Client: What is the target, and where does the binder sit?

Consultant: It is ThiS, a thiamine biosynthesis protein from Desulfosarcina alkanivorans. The site covers its C-terminal strand and tail, plus a neighbouring hydrophobic surface bordered by charged residues.

Client: Here is the target sequence: MPGGVRGGGREAPLYSIGQLPLGAKIQGNGSVEETMDIQLNGRRTSVATGTTIGDLIRAKDLDPTTVVVERNLAIVASADWDRITLQGNDTLEILRFVGGG

And the starting design, a 92-residue minibinder: DDFEEFKRLAREVVRSADIRKLRRLLKMFFRLMREAKNDKEMRRKLTDVMKNALKRLRKKVKSKSDKNAVSQVLQLVEKNPNFIPDYYDLMQ

How do they meet?

Consultant: Binder helices 2 and 4 cover target Val68, Ile75, Leu95 and Phe97, while binder Ile84 and Asp86 pair backbone to backbone with target Val98 and Arg96. All structures and binding outcomes here are computed, with none confirmed by measurement.

Client: Does the binder bind better with D89S?

Consultant: No, the prediction is about the same. This binder loop residue trades a salt bridge with target Arg43 for a hydrogen bond to target Arg96, perhaps an even exchange. The starting design remains the baseline.

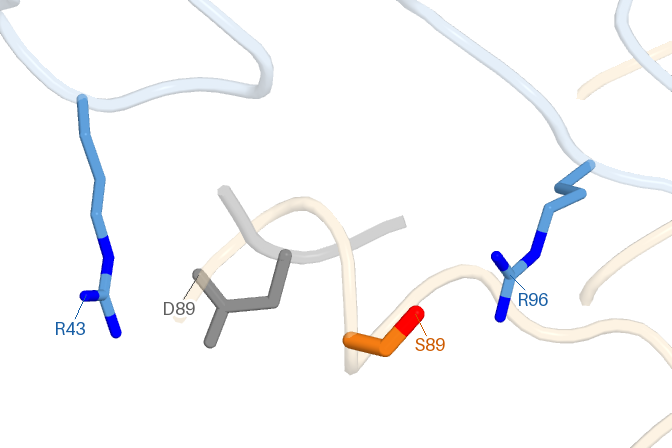
D89S beside target Arg43 and Arg96, with the old side chain gray, the new one orange and target residues blue. In every panel, a dashed line is a polar contact in that particular model; the description keeps to bonds found in a majority of the models.

Client: What's the verdict on A69V?

Consultant: Favorable: stronger predicted binding. In helix 4, alanine touches target Ile75, whereas valine also reaches Ala77. Its extra methyl groups probably cover this nonpolar patch better, although binder Val73 loses target Val68. This mutant becomes the baseline.

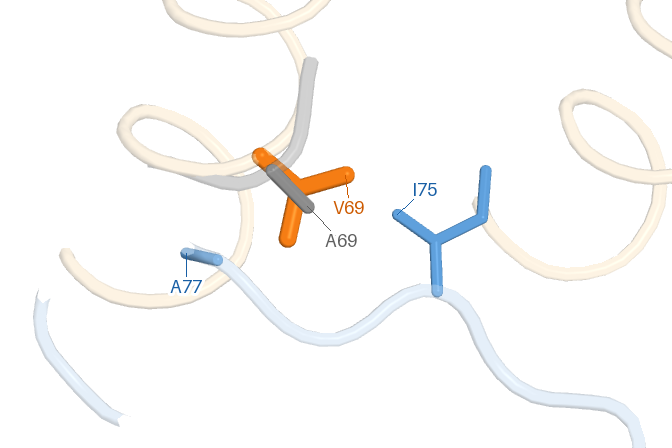
A69V beside target Ile75 and Ala77.

Client: Does K40E weaken or strengthen the grip?

Consultant: Neither, the modelled grip is essentially unchanged. The helix 3 lysine only grazes target Gly101, and glutamate makes no lasting contact, so reversing the charge probably disturbs little. The baseline stands.

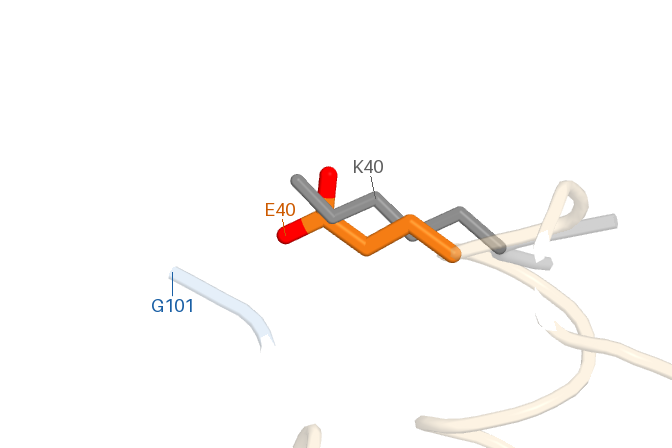
K40E near target Gly101.

Client: Does the mutant with L76Y and D86L show enhanced affinity over the baseline?

Consultant: No, predicted affinity is diminished, so both changes are dropped. In helix 4, tyrosine keeps target Thr66 and Phe97 but exchanges Thr65 for Val67 and Val68, while binder Leu26 loses target Val68 and Leu95. Leucine at loop position 86 retains the backbone pairing but forfeits the salt bridge to target Arg96. Crowding by the ring or the lost charge could be responsible.

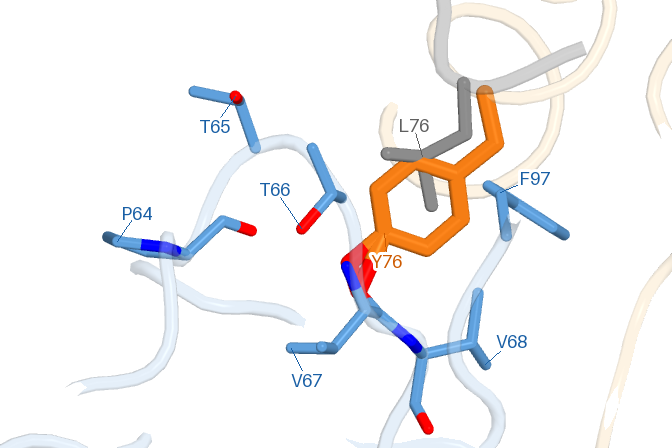
L76Y beside target Thr65, Thr66, Val67, Val68 and Phe97.

Client: If F83R and P85A were made, would binding suffer?

Consultant: No, it is expected to hold steady. On the binder's strand, Arg83 gives up packing against target Phe97 and hydrogen-bonds to the backbone of target Val98. Binder Ala85 now touches that ring, possibly compensating. Neither change is kept.

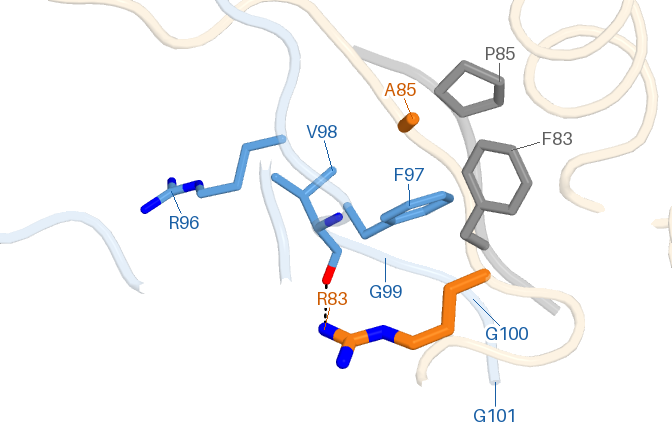
F83R and P85A along target Arg96 through Gly101.

Client: Does the binder bind better with D86E?

Consultant: No, about the same in the model. The longer acid keeps its backbone bond to target Arg96 and its contact with Val98, but loses the salt bridge. Binder Tyr88 gains backbone pairing and packing with target Ile94, which may offset that. The baseline stays.

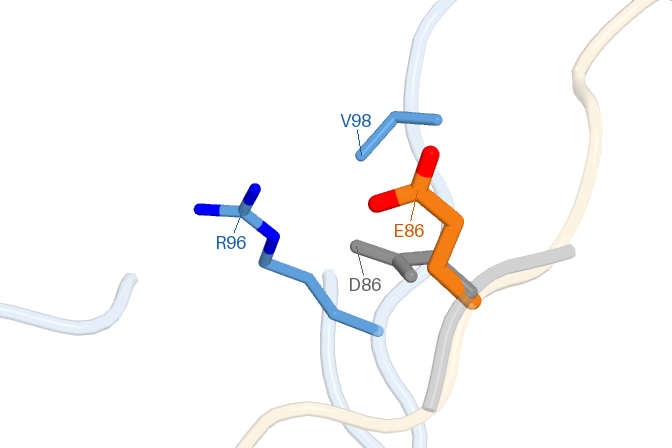
D86E beside target Arg96 and Val98.

Client: What's the verdict on N80I together with D86E?

Consultant: Indifferent: no real change is predicted. In the loop after helix 4, isoleucine rests against target Phe97, which asparagine only brushes. Glutamate makes the same trade as before, while binder Leu26 and Leu90 lose target Leu95 and Ile94, respectively. Gains and losses seem to cancel, and the mutant is set aside.

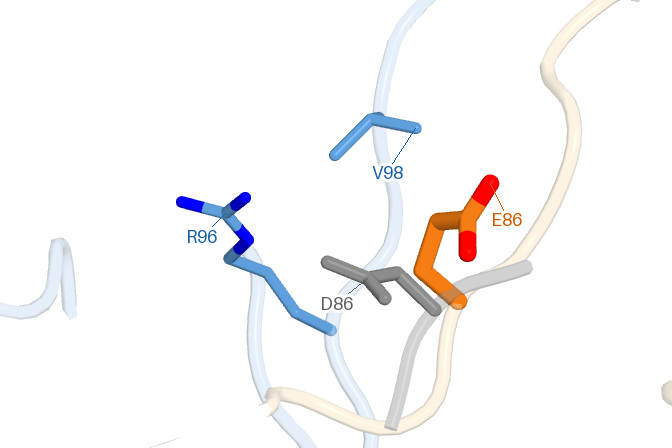
D86E in the double mutant, beside target Arg96 and Val98.

Client: Does L46I weaken or strengthen the grip?

Consultant: Neither, according to the prediction. This helix 3 position has no stable contact with the target in either form, so a similar side chain plausibly matters little. Leucine stays.

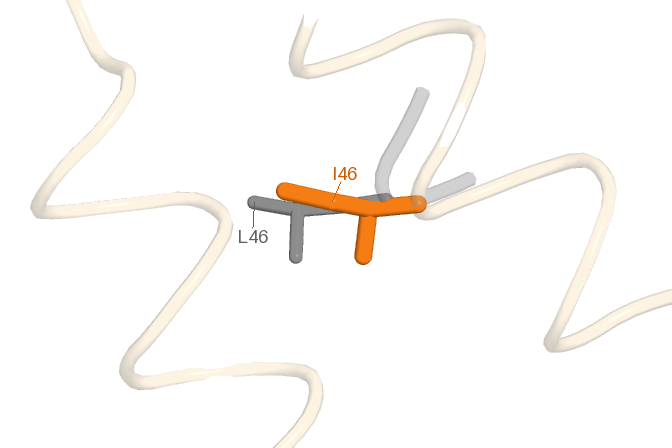
L46I, with no target residue close enough to draw.

Client: Does the N80L mutant show enhanced affinity?

Consultant: No, computed affinity is comparable. Leucine settles against target Phe97, and binder Phe83 gains target Val98 and Gly99. However, binder Val77 loses target Phe97, so the packing may simply be redistributed. The baseline holds.

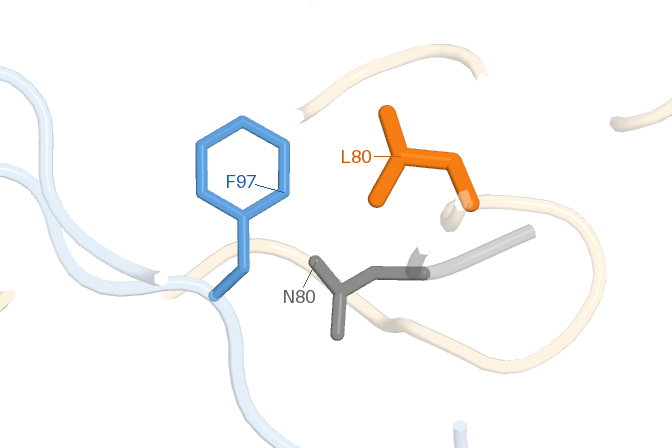
N80L beside target Phe97.

Client: If L90D were made, would binding suffer?

Consultant: No, it is predicted to hold steady. This loop residue swaps hydrophobic contact with target Leu62 and Ile94 for a salt bridge to Lys60, suggesting that this edge accepts either chemistry. The change is not kept.

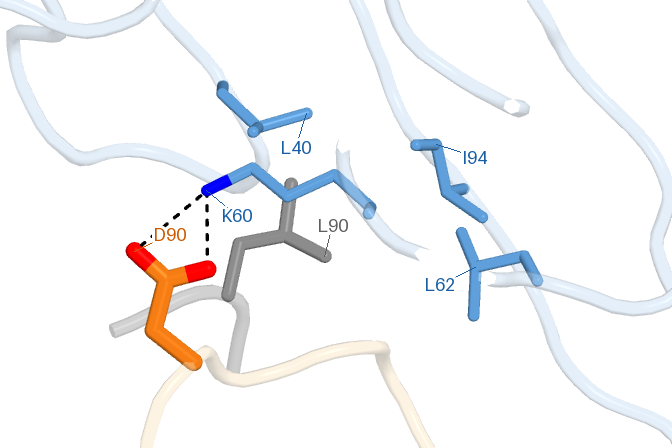
L90D among target Leu40, Lys60, Leu62 and Ile94.

Client: Does the binder bind better with Q72T and F83L?

Consultant: Yes, better in the prediction. In helix 4, the shorter threonine keeps a hydrogen bond to the backbone of target Ser78, loses the one to Val67 and lies against Ala77. On the strand, leucine retains target Phe97 and adds Val98 and Gly99. The smaller side chains may fit more closely, but neither can be credited alone. Both enter the baseline.

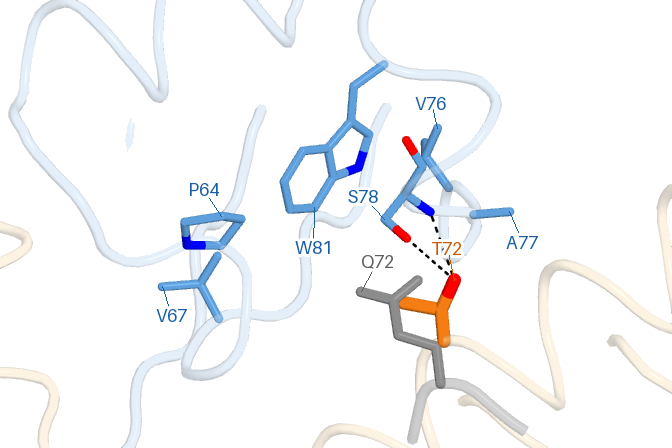
Q72T near target Val67, Ala77 and Ser78.

Client: What's the verdict on K27S?

Consultant: Unfavorable: weaker predicted binding. The helix 2 lysine forms salt bridges with target Glu70 and Glu93. Serine holds no contact and is probably too short to reach this acidic patch. The baseline keeps lysine.

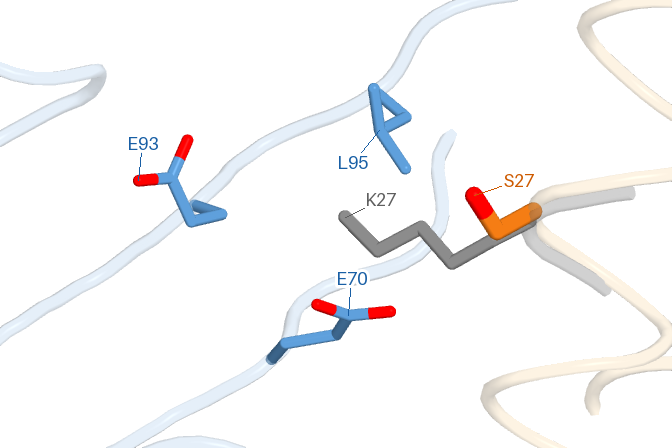
K27S near target Glu70, Glu93 and Leu95.

Client: Does F30W weaken or strengthen the grip?

Consultant: It strengthens the modelled grip. Either helix 2 ring lies against target Leu95 and Phe97, but the broader indole probably covers them more fully. Binder Leu26 and Lys27 gain target Leu95 as binder Tyr87 loses it, and binder Asp86 recovers a salt bridge to target Arg96. This is the new baseline.

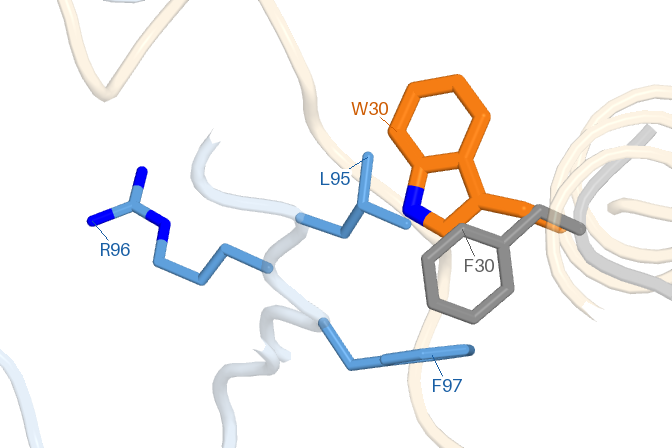
F30W beside target Leu95, Arg96 and Phe97.

Client: Does the mutant with K27H and N68A show enhanced affinity?

Consultant: Yes, predicted affinity is enhanced. Histidine replaces the salt bridge to target Glu70 with a hydrogen bond and packing, and still touches Leu95. Position 68 in helix 4 only skims target Ala77 either way. Farther off, binder Tyr88 gains target Leu62 and Arg96, and binder Asp89 bridges to target Arg43. Histidine may suit its partly polar, partly greasy surroundings, though its effect is not isolated. Both changes carry forward.

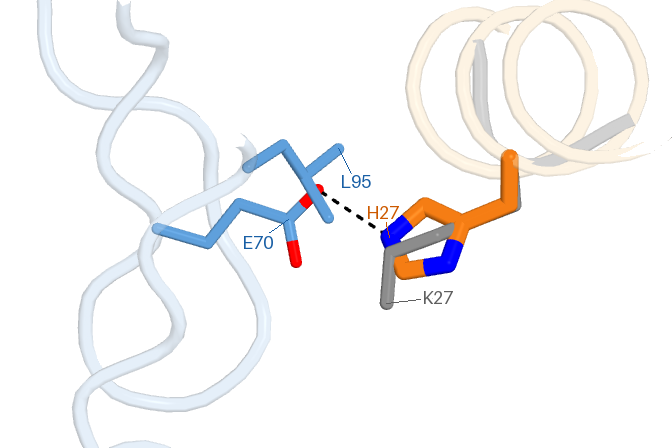
K27H beside target Glu70 and Leu95.

Client: If L76V and D89S were made, would binding suffer?

Consultant: No, it is expected to hold steady. Valine keeps target Thr66 and Phe97 and exchanges Val67 for Val68, apparently preserving enough hydrophobic contact. Serine loses the salt bridge to target Arg43 and scarcely reaches Arg96. The baseline is unchanged.

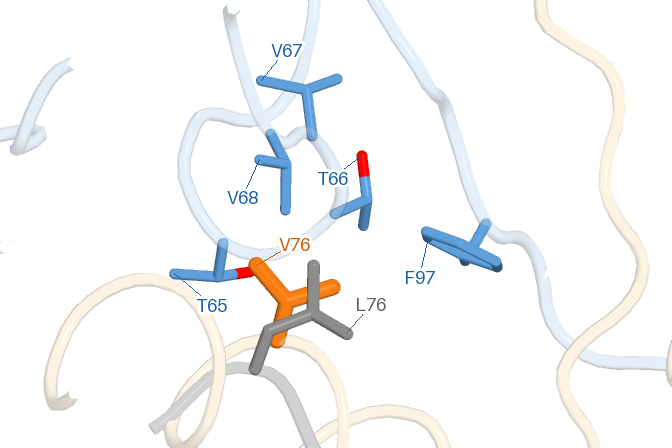
L76V beside target Thr66, Val67, Val68 and Phe97.

Client: Does this baseline bind better with D89S alone?

Consultant: No, it is predicted to bind worse, so aspartate stays. Serine again trades the salt bridge with target Arg43 for a hydrogen bond to Arg96. Since this change is tolerated in the starting design and alongside L76V, its cost seems to depend on context. The contacts don't explain why.

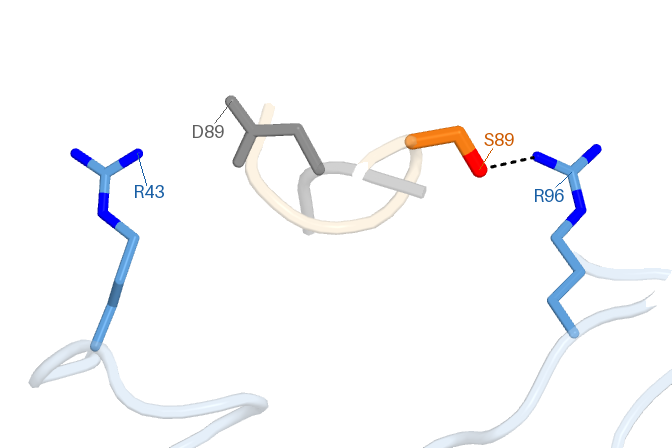
D89S beside target Arg43 and Arg96.

Client: Do L76V and L83N weaken or strengthen the grip?

Consultant: Neither, the computed grip is essentially unchanged. Valine again shifts from target Val67 to Val68, and asparagine keeps leucine's contacts with target Phe97 and Val98, suggesting that position tolerates polarity. Binder Asp89 and Met91 lose target Arg43 without evident net cost. Neither change is adopted.

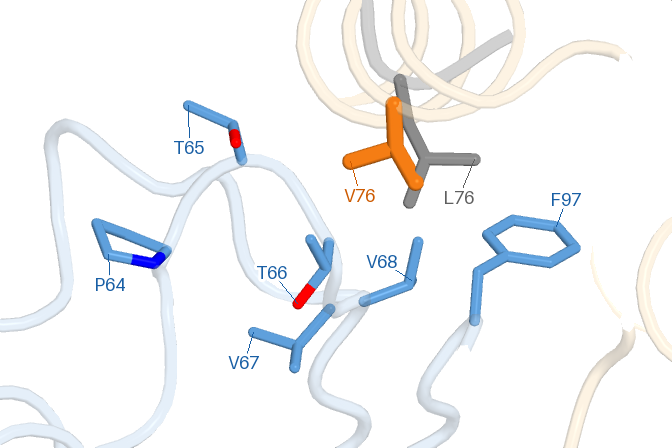
L76V near target Pro64 through Val68 and Phe97.

Client: Which design is best overall?

Consultant: The one carrying K27H, F30W, N68A, A69V, Q72T and F83L. It is predicted to bind far better than the start, with a confidently modelled interface.

Its sequence is: DDFEEFKRLAREVVRSADIRKLRRLLHMFWRLMREAKNDKEMRRKLTDVMKNALKRLRKKVKSKSDKAVVSTVLQLVEKNPNLIPDYYDLMQ

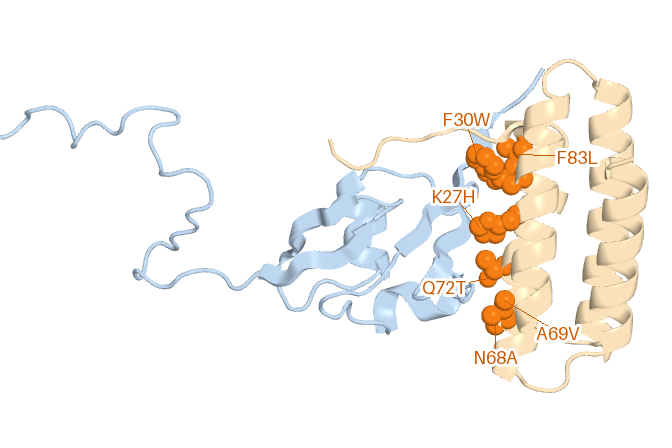
The final complex, with the target pale blue, the binder pale orange and side chains that differ from the start as orange spheres.

Client: What does this target want from a binder?

Consultant: The predictions favor fuller hydrophobic coverage: tryptophan at binder position 30 over target Leu95 and Phe97, and valine at 69 against target Ile75. They favor a polar side chain at 27 that reaches target Glu70, with histidine doing best in company with binder Ala68. Binder Thr72 and Leu83 are likewise favored as a pair.

They also support keeping an aliphatic residue at binder position 76, the backbone pairing of 84 and 86 with the target's strand, and aspartate at 89 near target Arg43. Extra hydrophobicity at 80 brings no predicted gain. They argue against serine at 27, L76Y combined with D86L, and D89S alone in the final design.